Editing a minibinder against a streptococcal GNAT family acetyltransferase

The surface that the minibinder covered on its target, a GNAT family acetyltransferase from Streptococcus, had two main parts. One was an exposed loop of glycine, asparagine, proline and arginine, and the other was a charged stretch where the first strand led into a helix. The binder was 67 residues long. Every structure and binding outcome described here came from computational prediction, not from measurement.

Target sequence: MIRLAERRDLSAIEKLLREISQVHHEVRPDLFKPASLKFSLEDLVELLGNPRKPIFVYEEEGKVLGHLFLEFKVSDNSVRYPKKSLYIEDLCLAQEARHQGIGQKLLQFAEKYGRDHGAYNVTLNVWHANQNAYHFYDKAGFTPQQIQMEKIL

Starting binder sequence: GPELFSLQEILDPFKGQAQEVEFENHLIFIMRDKSAFVYEKNEKGEFRFVKASPEIEEVVRKVLESQ

Backbone model:
């Protein structure tokens, strides 16, 4: 069901990336272009080959119903202890796959993947205006690590 | 600039999901969809992700034909 992404998945992944891009546009139209892609095809091919930035898909009956973009990060500077984090760059579901517990399965997979690879924590960014995503992660036990504040001028 | 990976880093995600093929200083992972992920080893034993050359594509083709 959950497996490493392959080249054959790129068109389905691209579709999901357009869908989440539209969600961000809807909650912050002042900041996000509608239905745009943050990764070119060339970017996606490069990511497929990077074991520090694995991409997984949730597949059922030959259909890609969701994807999970991960990245291992290590904080190491003069003021912080070195910690290995598993960063969730993107967790997205096809519209027809929502409300079936698939998002929770992808998140549980990410947590296990992080534990199996020695990660201290799992992290992500959530746009404050995207309250549906916030509640999803809050319910899953995530808490704010830091908050980026904004004042529009 | 492409990142450099250890052997263990590139082996782990393909475990049980790809056929491994070695050719010269390259490690090739042939996926179930018959696409390939190709890594070139440097003199320090570190790997970078590269595009398959025509020679590597021929190696992949021959391996697939033998199955």
């Amino acid at each position: 069901m959950i497996r490493l992404a392959e080249r054959r998945d790129l068109s389905a992944i691209e579709k999901l990336l357009r869908e989440i891009s539209q969600v961000h546009h809807e909650v912050r139209p002042d900041l996000f272009k509608p239905a745009s892609l943050k990764f070119s095809l060339e970017d996606l091919v490069e990511l497929l080959g990077n074991p520090r930035k694995p991409i997984f898909v949730y597949e059922e009956e030959g259909k890609v119903l969701g994807h999970l973009f991960l990245e291992f990060k290590v904080s190491d500077n003069s003021v912080r202890y070195p910690k290995k984090s598993l960063y969730i760059e993107d967790l997205c579901l096809a519209q027809e796959a929502r409300h079936q517990g698939i998002g929770q399965k992808l998140l549980q997979f990410a947590e296990k993947y992080g534990r199996d690879h020695g990660a201290y924590n799992v992290t992500l960014n959530v746009w404050h205006a995207n309250q549906n995503a916030y509640h999803f992660y809050d319910k899953a036990g995530f808490t704010p690590q830091q908050i980026q504040m904004e004042k529009i001028l | 600039g492409p990142e450099l990976f250890s052997l263990q880093e590139i082996l782990d995600p393909f475990k049980g999901q790809a056929q491994e093929v070695e050719f010269e200083n390259h490690l090739i992972f042939i996926m179930r969809d018959k696409s390939a992920f190709v890594y070139e080893k440097n003199e320090k034993g570190e790997f970078r992700f590269v595009k398959a050359s025509p020679e590597i594509e021929e190696v992949v083709r021959k391996v697939l034909e033998s199955q």

Each mutant was made from the best design so far, called the template, and compared with it.

The first mutant changed binder phenylalanine 5 to tyrosine, and predicted affinity stayed about the same. Phe5 sat in a loop and rested against target Asn50, Pro51 and Arg52. Tyrosine kept this packing and added a hydrogen bond to Asn50. Elsewhere, gains at target Leu4 and Glu6 came with a lost hydrogen bond to target His117. The edit was not kept.

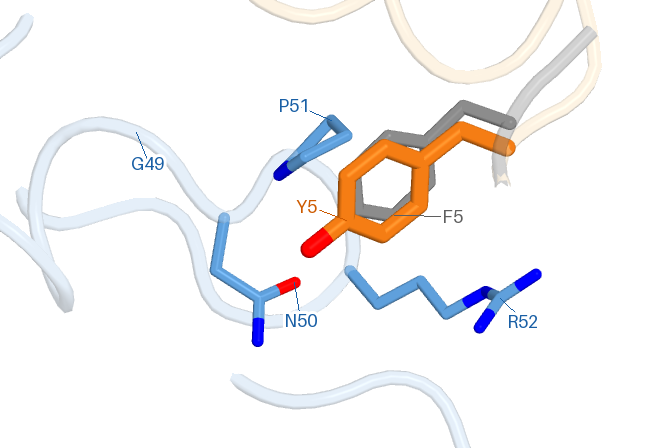
Phenylalanine 5 to tyrosine beside target Gly49 to Arg52, with the old side chain gray, the new one orange and target residues blue. Each close-up shows one of several predicted models, with close polar atoms joined by dashes; the text goes by what most predictions agree on, which may be fewer bonds.

Changing leucine 4 to isoleucine and phenylalanine 5 to leucine decreased predicted affinity. The backbone of binder Leu4 had hydrogen-bonded to target Arg52, next to the Phe5 ring. The mutant could not be placed reliably on the target, so its new contacts were unknown.

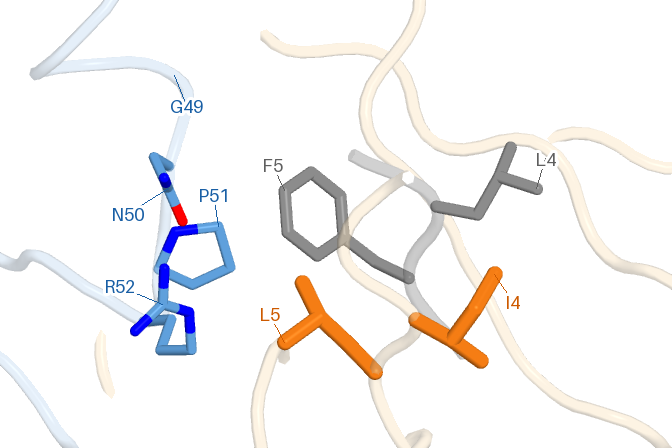
Leucine 4 to isoleucine and phenylalanine 5 to leucine, near target Gly49 to Arg52.

Aspartate 33 to tyrosine, paired with tyrosine 39 to histidine, was predicted to destabilize the complex greatly. Binder Asp33, in a loop, had hydrogen-bonded to the backbone of target Arg8, and Tyr39, in a strand, to that of target Gly49. Such bonds depend on side-chain reach, which both edits altered, but no dependable model showed which mattered.

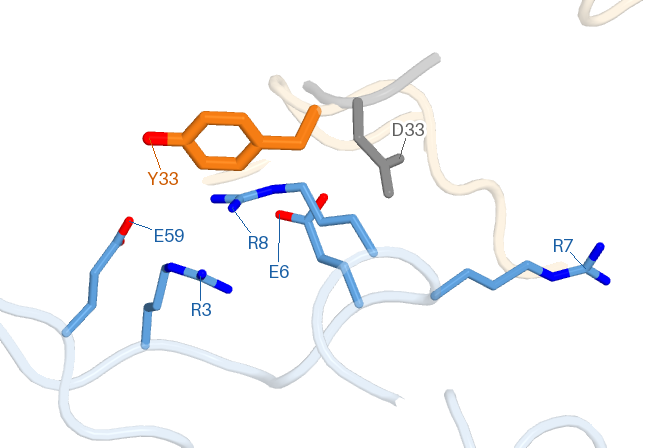
Aspartate 33 to tyrosine, near target Glu6, Arg7 and Arg8.

With phenylalanine 5 changed to lysine, predicted affinity decreased sharply. The binding geometry was uncertain, but a flexible, positive side chain was probably a poor substitute for a ring lying against target Pro51 and the positive Arg52.

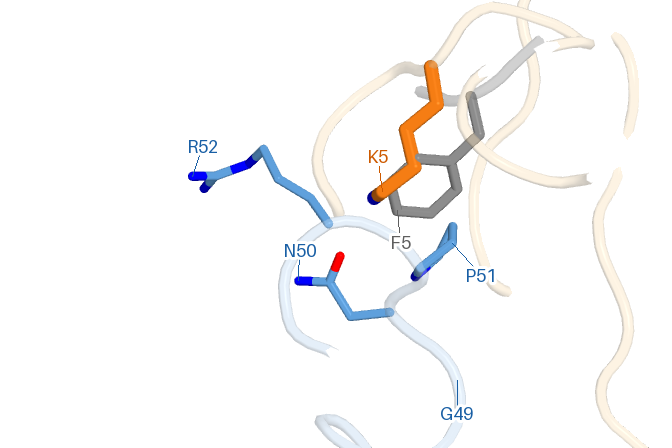
Phenylalanine 5 to lysine, beside target Asn50, Pro51 and Arg52.

The edit of glutamate 3 to phenylalanine brought a large decrease in predicted affinity. From its loop, binder Glu3 had made a hydrogen bond to target Asn50 and a salt bridge with Arg52. A phenylalanine side chain can make neither, which may explain why no convincing complex emerged.

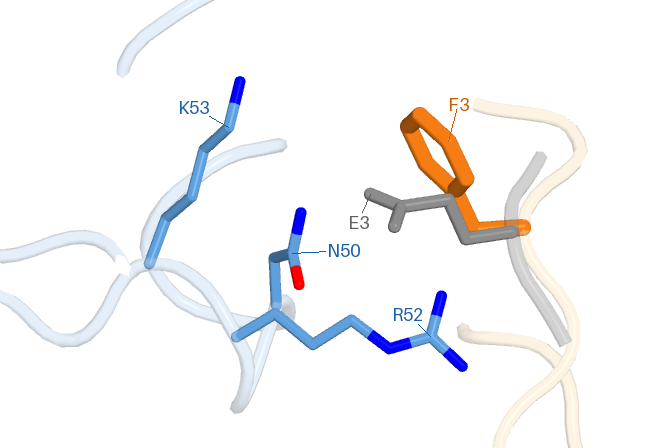
Glutamate 3 to phenylalanine, near target Asn50, Arg52 and Lys53.

Phenylalanine 5 to leucine, this time alone, was predicted to destabilize the complex severely. No reliable structure resulted. Since leucine is also hydrophobic and tyrosine had been tolerated, the target loop seemed to favor a flat aromatic ring. The contacts did not explain why the loss had been smaller alongside binder Ile4.

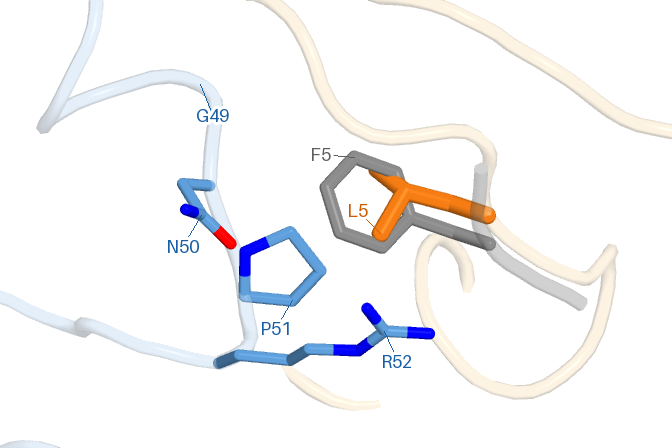
Phenylalanine 5 to leucine, beside target Gly49 to Arg52.

Changing methionine 31 to isoleucine increased predicted affinity. Both side chains lay against target Glu6 from the binder's second strand. Nearby, binder Ser35 gained a hydrogen bond to Glu6, Arg32 met target Arg3, and Asp33 no longer held its negative charge near Glu6, although Lys34 approached the like-charged target Arg8. Isoleucine suits strands and may have helped by repositioning its neighbors. This mutant became the template.

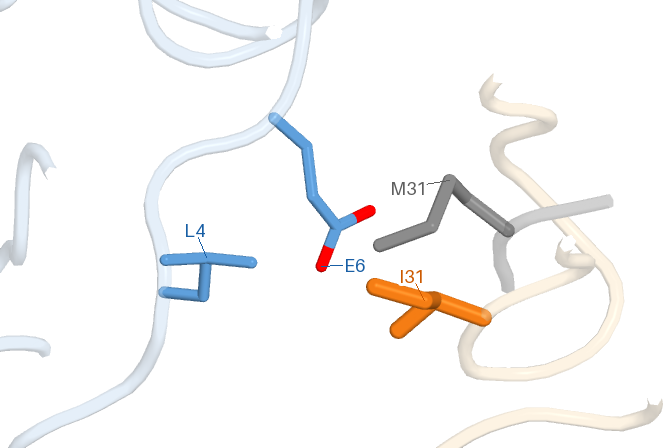
Methionine 31 to isoleucine, near target Leu4 and Glu6.

The next mutant combined phenylalanine 5 to glutamine, glutamate 9 to glutamine and phenylalanine 37 to histidine, and predicted affinity decreased steeply. It gave up the Phe5 ring, the charge that paired helical Glu9 with target Arg52, and a nonpolar partner for target Leu48. Its placement was uncertain, and the effects could not be separated.

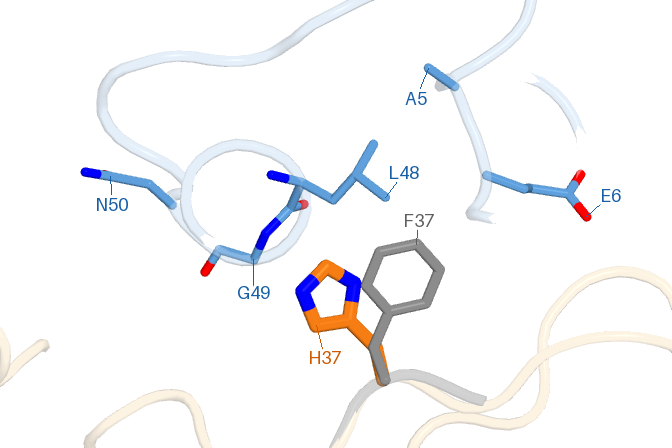
Phenylalanine 37 to histidine near target Leu48 and Gly49, with the mutant laid onto the template's pose.

Together, glutamate 3 to serine and phenylalanine 49 to tyrosine were predicted to destabilize the complex strongly. Binder Phe49, in the fourth strand, had leaned on target Glu46 and Gly49. No trustworthy model resulted, but serine, like phenylalanine earlier, lacked the charge that paired Glu3 with target Arg52.

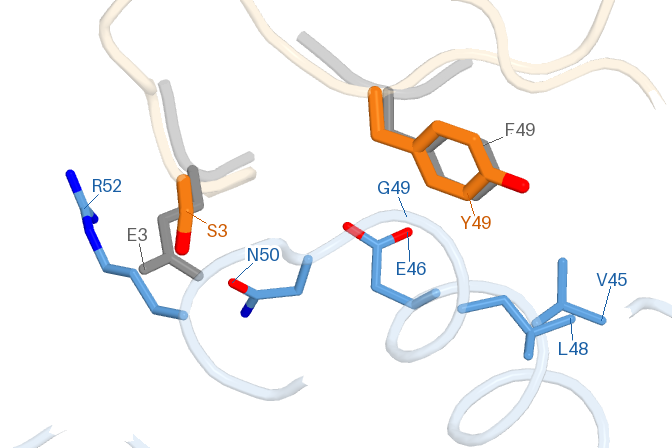
Glutamate 3 to serine and phenylalanine 49 to tyrosine, with target Glu46, Gly49, Asn50 and Arg52.

Predicted affinity decreased when arginine 32 was changed to serine. This binder loop residue had formed a salt bridge with target Glu6, despite lying near the positive target Arg3 and Arg8. Serine only grazed Glu6, suggesting that in this template the attraction outweighed the repulsion.

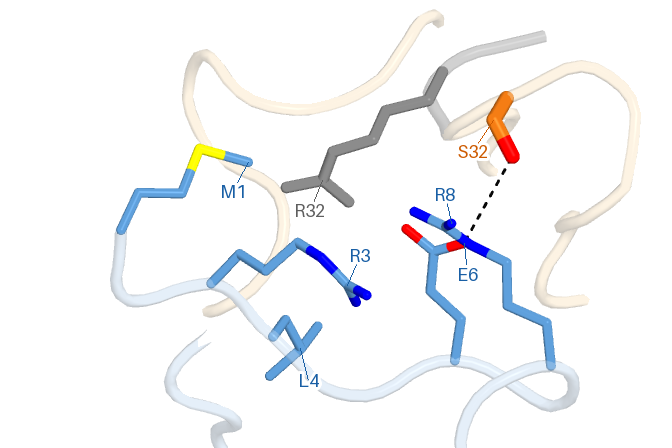
Arginine 32 to serine, near target Arg3, Glu6 and Arg8.

A mutant carrying isoleucine 31 to asparagine, arginine 32 to phenylalanine and phenylalanine 49 to serine showed a large decrease in predicted affinity. It removed the salt bridge to target Glu6 and nonpolar side chains facing both parts of the site. Its own contacts could not be established.

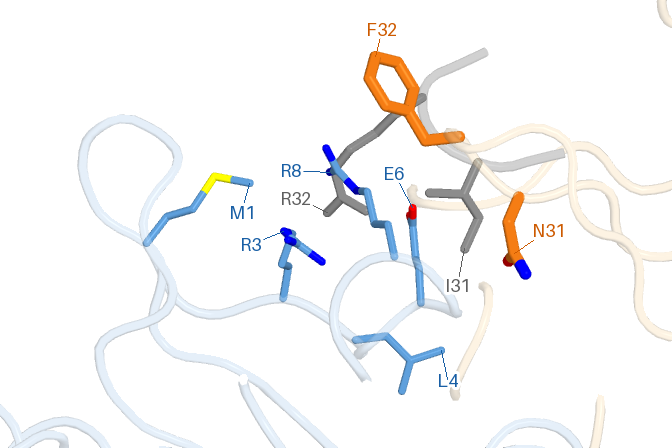
Isoleucine 31 to asparagine and arginine 32 to phenylalanine, near target Arg3, Leu4 and Glu6.

Glutamate 9 to arginine, arginine 32 to lysine and lysine 34 to tyrosine were jointly predicted to destabilize the complex greatly. Binder Arg9 may have repelled target Arg52, which Glu9 had attracted, but the model was unreliable and the other edits could have contributed.

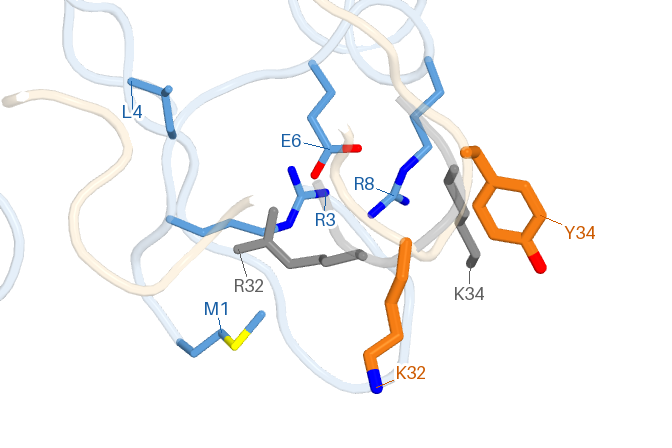
Arginine 32 to lysine and lysine 34 to tyrosine near target Glu6 and Arg8, with the mutant laid onto the template's pose.

Changing leucine 4 to tyrosine, aspartate 12 to asparagine and arginine 32 to methionine decreased predicted affinity sharply. The old residues had bonded to target Arg52, His117 and Glu6, respectively. Methionine could not keep the salt bridge to Glu6, and without a credible structure the fate of the other bonds was unknown.

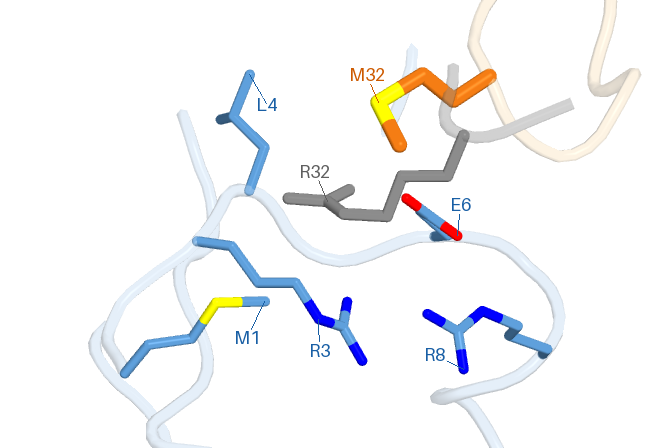
Arginine 32 to methionine, near target Arg3, Glu6 and Arg8.

Proline 13 to tyrosine, with phenylalanine 49 to lysine, was predicted to stabilize the complex greatly. In the binder's first helix, Pro13 had touched only target Pro51. Tyr13 spread across target Leu4, Gly49, Asn50, Pro51 and Pro54 and hydrogen-bonded to the Gly49 backbone. Binder Lys49 stayed against Gly49 and added hydrogen bonds to the backbone of target Val45, Glu46 and Leu48, at a helix end where exposed carbonyls suit a positive amine. Either edit or both could have supplied the gain, and both entered the template.

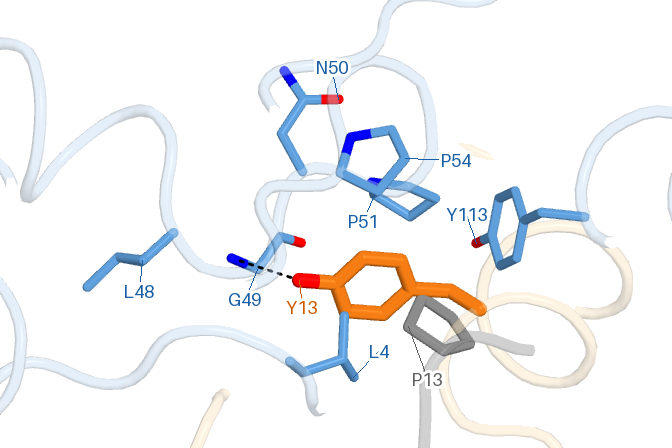
Proline 13 to tyrosine, among target Leu4, Gly49, Asn50, Pro51 and Pro54.

The combination of phenylalanine 5 to tyrosine, isoleucine 31 back to methionine and phenylalanine 37 to asparagine increased predicted affinity. Binder Tyr5 added a hydrogen bond to target Asn50, and Met31 rested on target Glu6, which Ile31 had by then scarcely reached. Asn37 only brushed target Leu48 and Gly49, where Phe37 had packed. The backbones of binder Arg32 and Asp33 gained hydrogen bonds to Glu6, and Gln17 bonded to the backbone of target Leu4, while a bond to target His117 was lost. No single edit could be credited, and all were carried forward.

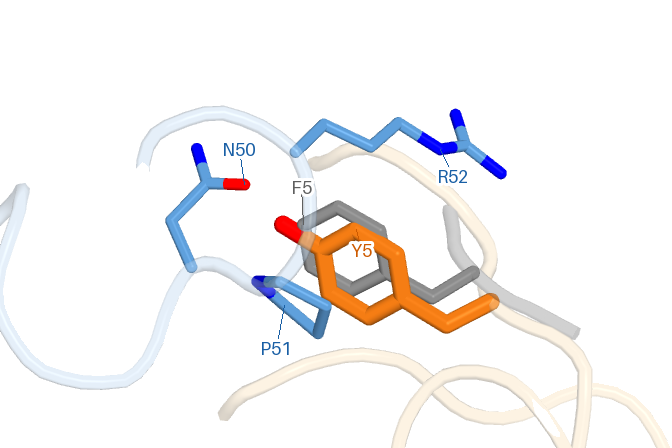
Phenylalanine 5 to tyrosine, beside target Asn50, Pro51 and Arg52.

Changing tyrosine 5 to phenylalanine and arginine 32 to serine left predicted affinity essentially unchanged. Binder Phe5 kept the ring packing but lost the hydrogen bond to target Asn50. Ser32 retained the backbone bond to target Glu6 and added hydrogen bonds to Glu6 and Arg8. Arg32 had no salt bridge in this template, perhaps making it easier to replace than before. Neither edit was kept.

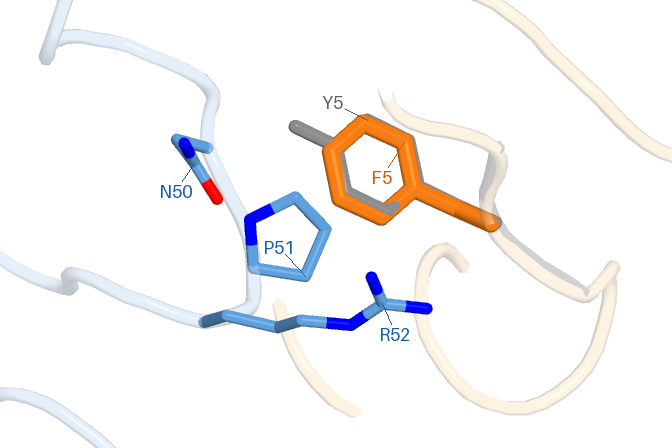
Tyrosine 5 to phenylalanine, beside target Asn50, Pro51 and Arg52.

The best design therefore differed from the start by Tyr5, Tyr13, Asn37 and Lys49. Its predicted affinity was far higher, and its interface was modelled with confidence.

Final binder sequence: GPELYSLQEILDYFKGQAQEVEFENHLIFIMRDKSANVYEKNEKGEFRKVKASPEIEEVVRKVLESQ

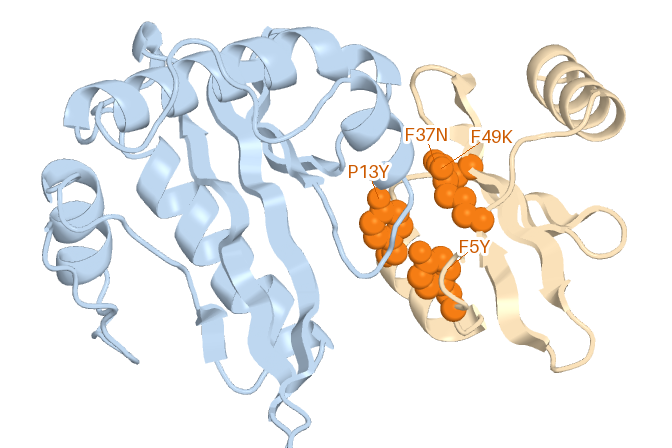
The final complex, with the target pale blue, the binder pale orange and side chains that differ from the start as orange spheres.

The predictions favored a binder that surrounded the target loop from Gly49 to Arg52. This meant glutamates at binder positions 3 and 9 for target Arg52, an aromatic ring at 5, and Tyr13 together with Lys49, which joined Tyr39 in hydrogen-bonding to the target backbone. Binder positions 31 to 33 held the stretch from target Glu6 to Arg8, with a nonpolar residue at 31 and hydrogen-bonding residues after it, although the best choices appeared to depend on the template. The predictions disfavored nonaromatic residues at 5, every mutant that removed an acid facing Arg52, and the joint replacement of Asp33 and Tyr39.